# Side chain by side chain: an antibody against cytochrome c oxidase assembly factor 6 homolog

The surface this antibody Fv covers on cytochrome c oxidase assembly factor 6 homolog is mostly helical, with aromatic rings lying among charged side chains. All structures and changes in binding here came from computation, not experiment.

Target: MAAPSMKERQDCWGARDAYWKCLDEHTEDASQCKKLRSSFESSCPQQWIKYFDKRRDYLKFKEKFEAGQFEPSQTTAKS

Starting design: VH: EVQLQQSGAELVKPGASVKLSCKASGYDFEFHDMHWVKQRPGRGLEWIGRIDPDNGGTKYNLKFKSKATLTVDKPSSTAYMQLSSLTSEDSAVYYCAREADLQLISFAYWGQGTTLTVSS VL: QAVVTQESALTTSPGETVTLTCRSSTGAVKTSHAANWVQEKPRHLFTGLIGGLGTRVPGVPARFSGSLIGNKAALTITGAQTEDEAIYFCALLYNYQYVFGGGTKLTVL

Computed backbone of the complex, before any changes:
């Protein structure tokens, strides 16, 4: 079974990183990052896109949680 | 099956450095943080730090920040911990432990441990 | 600086429910401390049981549960079995730092 090539990984992760950086700079407002989202979606397999989206949410939660900045309960209306 | 295979026992002299390894298999190495833990007899467990294999980002126990350096080699799916300026206080068994992704289970799967003996 | 304290030893019998506790020197243990529980069996065999206070590692038997009881994190073994004889460590999260307790030796007789 063939592993992903080094170039395929570099292209996909690179596009993900560019998209994630844009989200960081725009306070998670994806509407300001549409071109980078499209590049991410075209550079990565669909399974990895789904996983990386979940992982980003987790990492954002984890960073706040580990820093002691976690909000005490679910807060859906403000996100 | 998740497996973490650690390098063999080390006997080193004070003042030297050593690099311990933790080779991962059975999962996608880049997707799960790796933690390192020290165990000395009668002293329980001490958390040393963790590394995100995806980007190399680290967090350290402040006690170990000048002692330990965590790195990864993605192509070989191997995490490393270098310990510098060794003293007898560094004699211990060292473990790598993989985080379970997405759930804050930081110590889900463990390696078998590497025994380090620092002796003159 | 934070000190995490556990019972040094507990004894139970097969079929009994036993609760191990994990106390923080900084005050009440909360969900934000993300309690983790780890089991050590002879010959340095470590197995993760619980993280994020109450989330079981996949494959861990349902008899193991994590919760808050009073001001402490707790690991409850409902219907203890002889193979549960082991040393149990908790770890609490403080500002990126994990601190392990001293471990509880559980004897099942």
């Amino acid at each position: 079974m063939a592993a992903p090539s080094m170039k395929e990984r570099q292209d996909c992760w690179g596009a993900r990183d560019a998209y994630w950086k844009c989200l960081d700079e725009h306070t998670e407002d994806a509407s300001q990052c549409k071109k980078l989202r499209s590049s991410f979606e075209s550079s990565c397999p669909q399974q990895w896109i789904k996983y990386f989206d979940k992982r980003r949410d987790y990492l954002k939660f984890k960073e706040k949680f580990e820093a002691g900045q976690f909000e005490p309960s679910q807060t859906t209306a403000k996100s | 099956e998740v497996q973490l295979q650690q390098s063999g026992a080390e006997l080193v002299k004070p003042g030297a450095s050593v690099k311990l390894s933790c080779k991962a298999s059975g999962y996608d190495f880049e997707f799960h943080d790796m933690h390192w833990v020290k165990q000395r007899p009668g002293r329980g467990l001490e958390w040393i730090g963790r590394i995100d294999p995806d980007n190399g980002g680290t967090k350290y126990n402040l006690k170990f920040k000048s002692k330990a350096t965590l790195t990864v080699d993605k192509p070989s799916s191997t995490a490393y911990m270098q310990l510098s300026s060794l003293t007898s206080e560094d004699s211990a068994v060292y473990y790598c432990a993989r985080e379970a992704d997405l759930q804050l289970i930081s110590f889900a799967y463990w390696g078998q441990g590497t025994t380090l003996t620092v002796s003159s | 600086q934070a000190v995490v304290t556990q019972e040094s030893a507990l004894t139970t019998s097969p079929g009994e429910t036993v609760t191990l506790t994990c106390r923080s020197s900084t005050g009440a243990v909360k969900t934000s401390h993300a309690a983790n529980w780890v089991q050590e069996k002879p010959r340095h065999l470590f197995t993760g049981l619980i993280g994020g206070l109450g989330t079981r590692v996949p494959g861990v038997p349902a008899r193991f549960s994590g919760s808050l009881i009073g001001n402490k994190a707790a690991l409850t073994i409902t219907g203890a079995q002889t193979e549960d004889e082991a040393i149990y460590f908790c770890a609490l999260l403080y500002n990126y730092q994990y601190v392990f307790g001293g471990g509880t030796k559980l004897t099942v007789l």

H: and L: mark the binder's heavy and light chains, and target residues have no prefix. Numbering is sequential along each chain. Each variant was built on, and compared with, the best design so far.

## H:E30L

H:Glu30, in CDR-H1, formed a salt bridge with Arg9. With leucine there, the binder was predicted to bind about as readily as before. H:Leu30 rested against Trp13, so a hydrophobic contact may have offset the lost charge pair. The replacement was not kept.

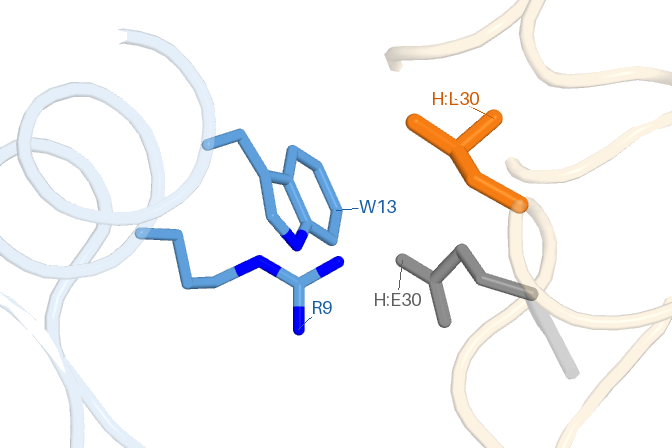
H:E30L near Arg9 and Trp13, with the old side chain gray, the new one orange and target residues blue. Only one of the repeated predictions is pictured each time, with dashes for its possible hydrogen bonds; some don't hold up in repeat predictions, and the text doesn't count them.

## H:F31E, H:D54P and H:L102Y

H:Phe31 lay against Trp13, Tyr51 and Phe52, H:Asp54 paired with Arg16, and H:Leu102 touched Lys54 and Tyr58. Following these replacements, predicted binding was weaker, and the binder could not be placed reliably. A charge among aromatic rings could be costly, but no single replacement could be blamed.

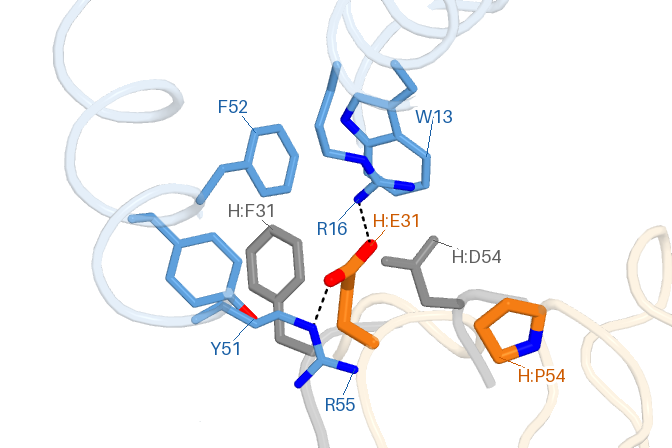
H:F31E and H:D54P with Trp13, Arg16, Tyr51, Phe52 and Arg55.

## H:D33L, H:L102I and L:A34Y

H:Asp33 formed salt bridges with Arg55 and Lys62, H:Leu102 met Lys54 and Tyr58, and L:Ala34 touched Phe65. Once all three were replaced, predicted affinity was lower, with no dependable binding geometry. Lost charge pairing or crowding near Phe65 could have contributed.

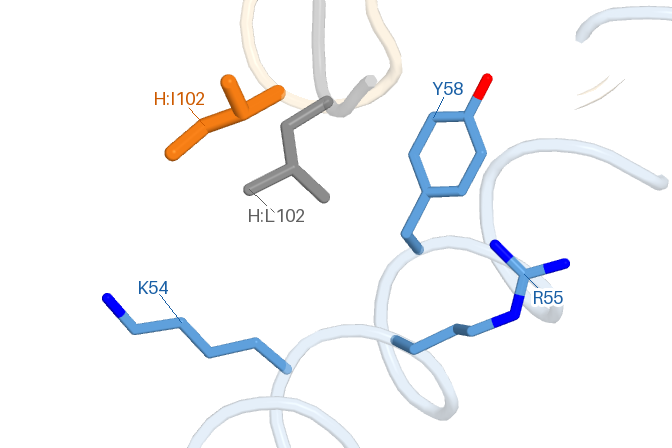
H:L102I beside Lys54, Arg55 and Tyr58.

## L:T31Y

L:Thr31, in CDR-L1, only grazed Phe65. Carrying tyrosine instead, the binder was expected to bind much as before. The ring reached both Phe65 and Phe70, yet this extra contact brought no evident benefit, and threonine stayed.

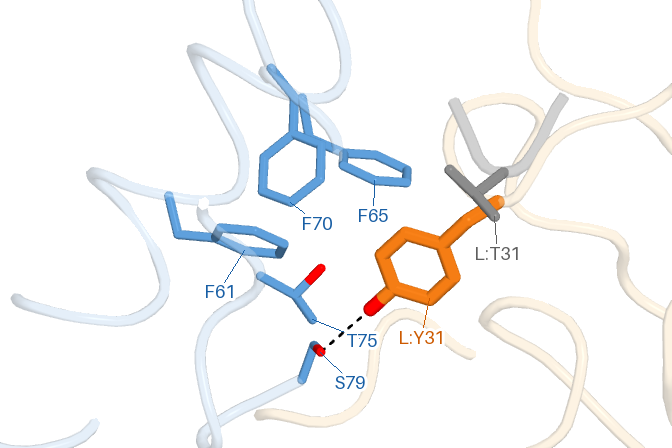
L:T31Y near Phe61, Phe65 and Phe70.

## L:T31I, L:A34G and L:G54N

L:Thr31 skimmed Phe65, L:Ala34 sat against it, and L:Gly54 in CDR-L2 had no consistent target contact. Following the three replacements, the binder was predicted to bind more strongly, and this became the best design so far.

L:Ile31 brushed Phe65 and Pro72, L:Gly34 scarcely met Phe65, and L:Asn54 still had no regular partner. The H:Asp33 salt bridge to Arg55 and the H:Glu99 hydrogen bond to Tyr58 disappeared. These contacts did not explain the gain, which could be credited only to the combination.

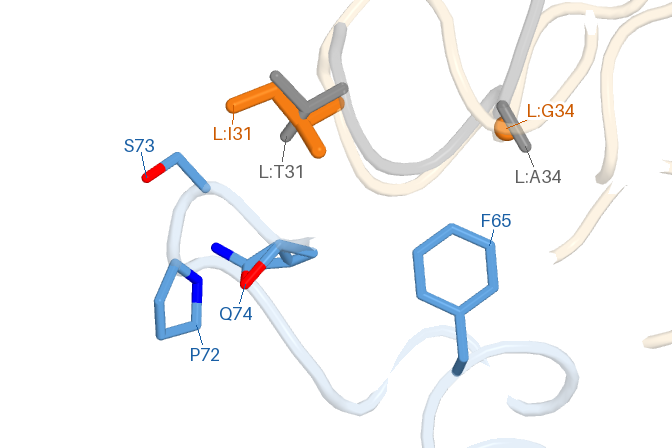
L:T31I and L:A34G near Phe65 and Pro72.

## L:G34E

L:Gly34 lay just within reach of Phe65. Once glutamate was in the sequence, predicted affinity was far lower, and no reliable complex emerged. A long, charged side chain probably fitted poorly beside that ring, where alanine and glycine had both been accommodated.

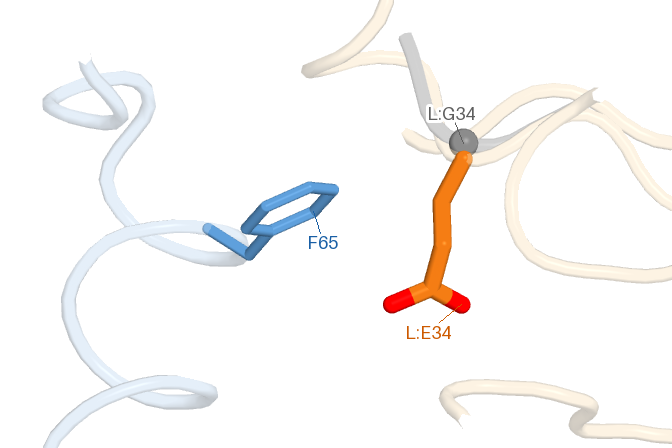
L:G34E beside Phe65.

## H:Q103T

H:Gln103, in CDR-H3, made only glancing contact with Tyr58. With threonine, the binder was predicted to bind more readily, and the replacement was carried forward.

The backbone of H:Thr103 hydrogen-bonded to Tyr58, and H:Phe31 gained packing against Arg55. Meanwhile H:Asp28 lost its salt bridge to Arg9, and H:Leu104 left Tyr58. The short, branched side chain may have settled the loop in a shape suited to the new hydrogen bond.

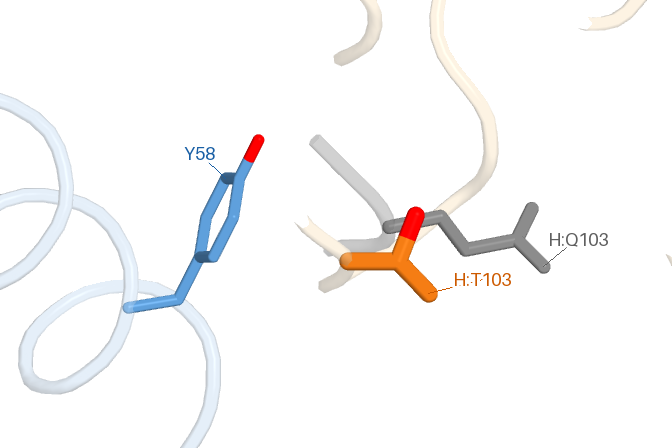
H:Q103T next to Tyr58.

## H:F31Y, H:L102F and L:L93F

H:Phe31 now nestled among Trp13, Trp48, Tyr51, Phe52 and Arg55. H:Leu102 touched Tyr51, Lys54, Arg55 and Tyr58, while L:Leu93 met Phe65 and Glu66. Following these replacements, modelled binding was far weaker, with no trustworthy placement. Enlarging three well-packed side chains at once may have overfilled the interface.

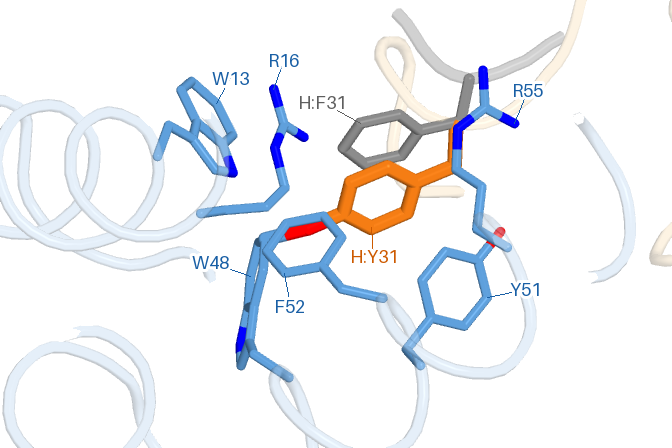
H:F31Y among Trp13, Trp48, Tyr51, Phe52 and Arg55.

## H:L104F

H:Leu104 rested on Phe61 and Phe65. Once it became phenylalanine, predicted affinity was lower. The ring also reached Tyr58 and Lys62, and H:Asp28 regained Arg9, but the H:Thr103 hydrogen bond and the packing of H:Phe31 against Arg55 were lost. The added bulk probably displaced neighbouring contacts.

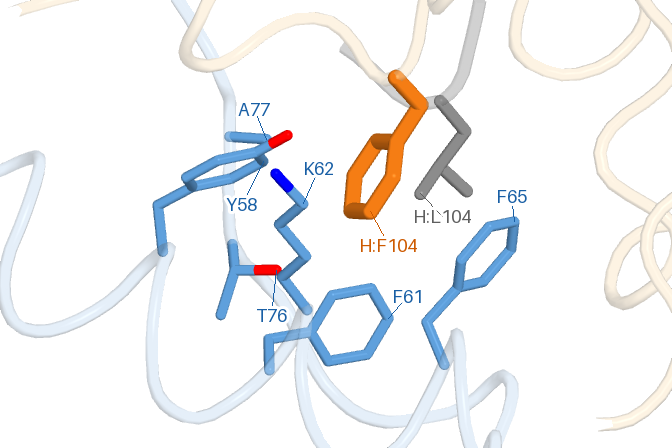
H:L104F with Tyr58, Phe61, Lys62 and Phe65.

## H:F31I

H:Phe31 filled the aromatic cluster around Trp13 and Tyr51. With isoleucine, the binder was expected to bind about as before. H:Ile31 packed only against Trp48 and Tyr51 and retained a backbone hydrogen bond to Arg55. A ring was apparently not essential, though phenylalanine stayed.

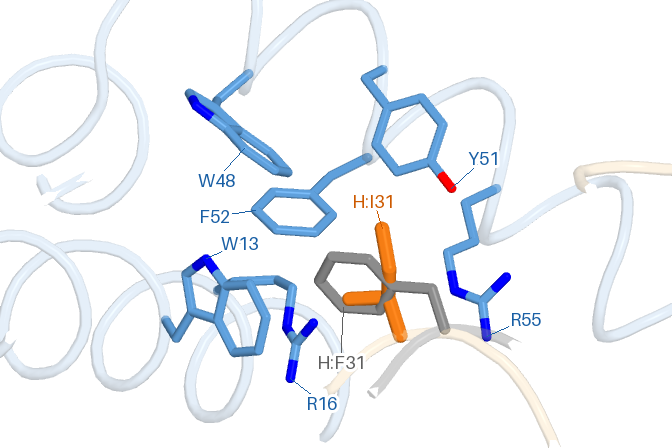
H:F31I among Trp13, Trp48, Tyr51, Phe52 and Arg55.

## H:D101S

H:Asp101 made only faint contact with Tyr51. Following the switch to serine, predicted binding was about as strong as before. H:Ser101 hydrogen-bonded to Tyr51 and Arg55, and H:Asp33 recovered its salt bridge to Arg55, but H:Phe31 stopped packing against Trp48 and Arg55. Gains and losses seemingly balanced, and aspartate was retained.

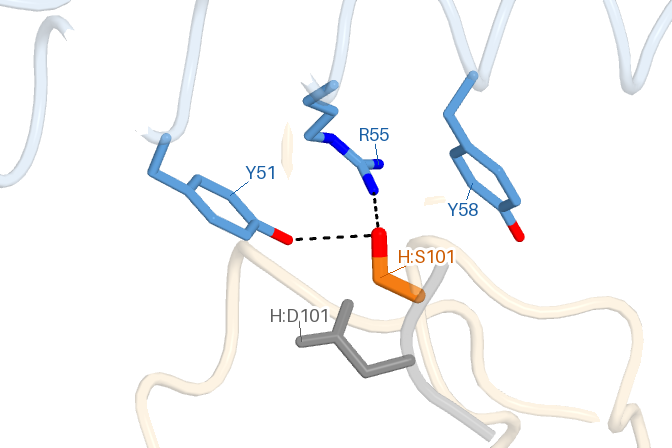
H:D101S near Tyr51, Arg55 and Tyr58.

## H:L104P

H:Leu104 still lay against Phe61 and Phe65. Once proline was in the sequence, predicted affinity was higher, giving a new best design so far.

H:Pro104 touched the same two rings. H:Asp101 settled against Tyr51, H:Asp28 regained Arg9, and H:Glu99 no longer sat near the like-charged Glu66. Against that, H:Asp54 lost Arg16 and L:Tyr96 left Glu63. Proline may have stiffened CDR-H3 while supplying hydrophobic contact without phenylalanine's bulk.

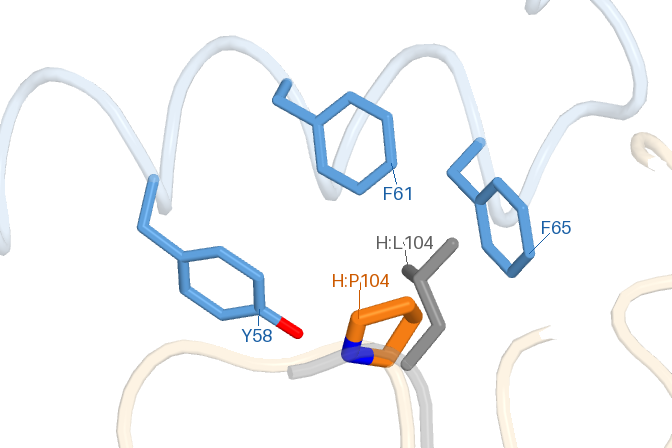
H:L104P near Tyr58, Phe61 and Phe65.

## L:I31F

L:Ile31 by now leaned on Phe70. With phenylalanine, the binder was predicted to bind about as readily. The ring met both Phe65 and Phe70, as tyrosine had, again suggesting that extra aromatic contact here mattered little. Isoleucine stayed.

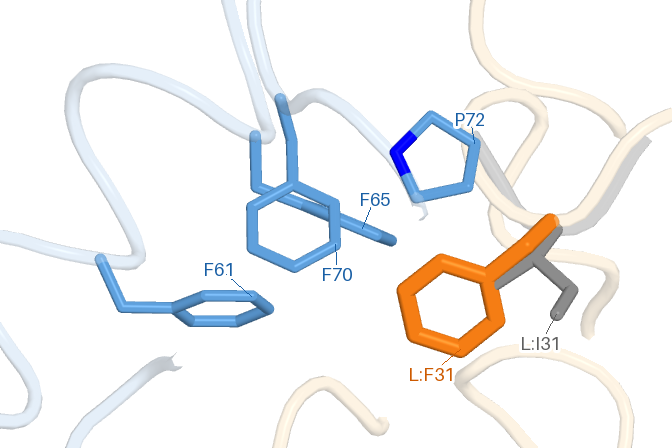
L:I31F near Phe61, Phe65, Phe70 and Pro72.

## H:F31V

H:Phe31 contacted Trp13, Trp48, Tyr51, Phe52 and Arg55. Following its replacement by valine, modelled binding was weaker. H:Val31 kept the backbone hydrogen bond to Arg55 but lost Trp48 and Phe52, and H:Asp54 came near the like-charged Asp17. Valine may have been too small where isoleucine sufficed, although the two were tested in different backgrounds.

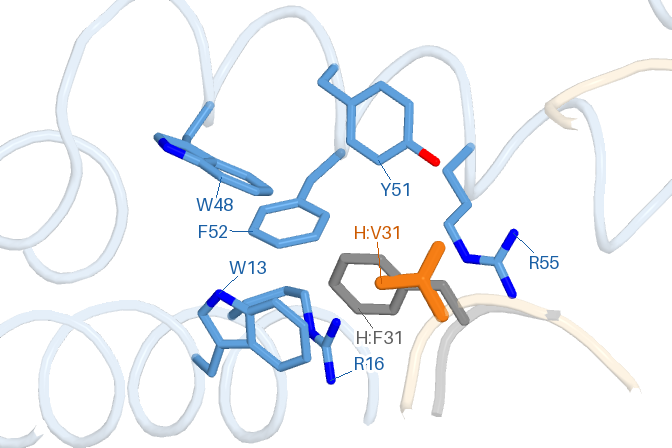
H:F31V among Trp13, Trp48, Tyr51, Phe52 and Arg55.

## H:D28E

H:Asp28 formed a salt bridge with Arg9. Once glutamate was in place, predicted affinity was essentially unchanged. The longer side chain kept that bridge and also touched Trp13 and Trp48. Either acid seemed adequate, and aspartate remained.

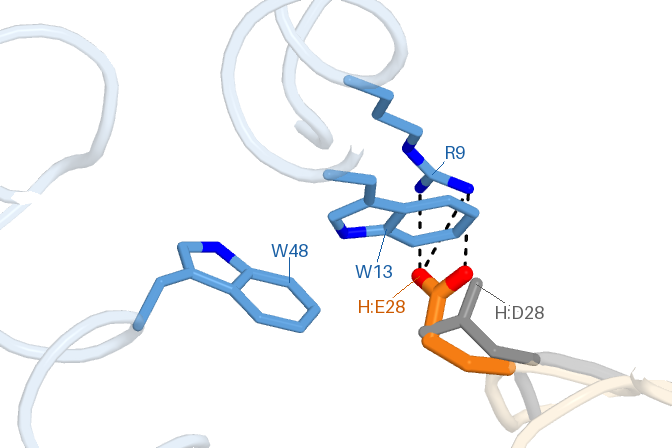
H:D28E with Arg9, Trp13 and Trp48.

## L:L93N

L:Leu93, in CDR-L3, lay against Phe65 and Glu66. With asparagine, the binder was predicted to bind far less readily. L:Asn93 still touched Glu66 and hydrogen-bonded to its backbone, but lost Phe65. Elsewhere, H:Asp54 regained Arg16, H:Asp28 lost Arg9, and H:Arg50 approached the like-charged Lys62. The new hydrogen bond was probably a poor exchange for hydrophobic cover on Phe65.

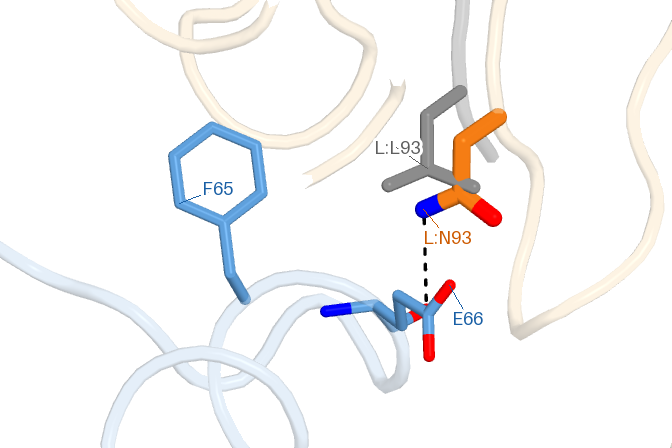
L:L93N beside Phe65 and Glu66.

## L:L93K

The same leucine, spanning Phe65 and Glu66, was replaced by lysine. Following this replacement, predicted binding was weaker. L:Lys93 touched both residues and hydrogen-bonded to the Phe65 backbone, but formed no salt bridge with Glu66. Its carbon chain may have partly mimicked leucine, which would explain a smaller loss than with asparagine.

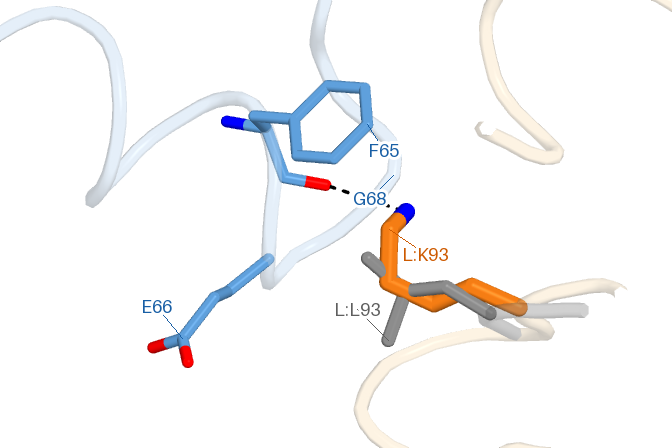
L:L93K near Phe65, Glu66 and Gly68.

## The best design overall

The best design combined L:T31I, L:A34G, L:G54N, H:Q103T and H:L104P. It was predicted to bind far better than the start, though its modelled interface was only moderately certain.

Final design: VH: EVQLQQSGAELVKPGASVKLSCKASGYDFEFHDMHWVKQRPGRGLEWIGRIDPDNGGTKYNLKFKSKATLTVDKPSSTAYMQLSSLTSEDSAVYYCAREADLTPISFAYWGQGTTLTVSS VL: QAVVTQESALTTSPGETVTLTCRSSTGAVKISHGANWVQEKPRHLFTGLIGGLNTRVPGVPARFSGSLIGNKAALTITGAQTEDEAIYFCALLYNYQYVFGGGTKLTVL

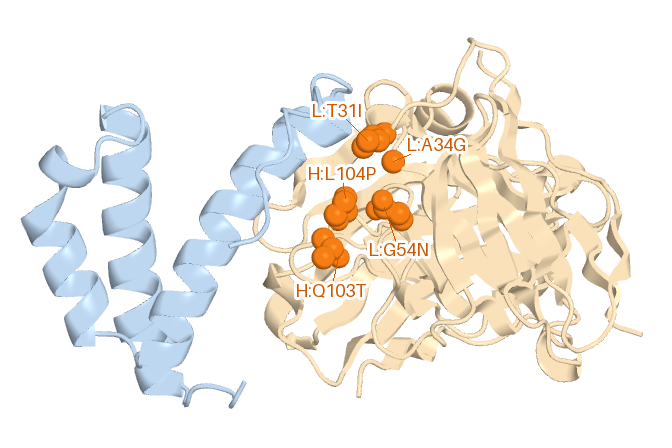
The final complex, with the target pale blue, the binder pale orange and side chains that differ from the start as orange spheres.

## What this target wants from a binder

The predictions favored closely fitted hydrophobic side chains on the target's aromatic patches. The Trp13 and Tyr51 cluster suited phenylalanine or isoleucine at H:31. H:Leu102 covered the helix from Tyr51 to Tyr58, though it was never replaced alone. Beside it, threonine was favored at H:103, with its backbone bonded to Tyr58. Phe61 and Phe65 suited compact proline at H:104, and Phe65 also called for leucine at L:93 and, probably, a small residue at L:34.

Charge pairs accompanied this packing: H:Asp28 and H:Glu30 with Arg9, H:Asp33 and H:Glu99 with Lys62, and H:Arg50 with Glu66. Their individual importance was mostly untested, while H:28, H:30, H:101 and L:31 each tolerated an alternative.

The predictions argued against polar or charged side chains at L:93, glutamate at L:34, valine at H:31 and a bulky ring at H:104. Extra contacts alone were no guarantee of stronger predicted binding.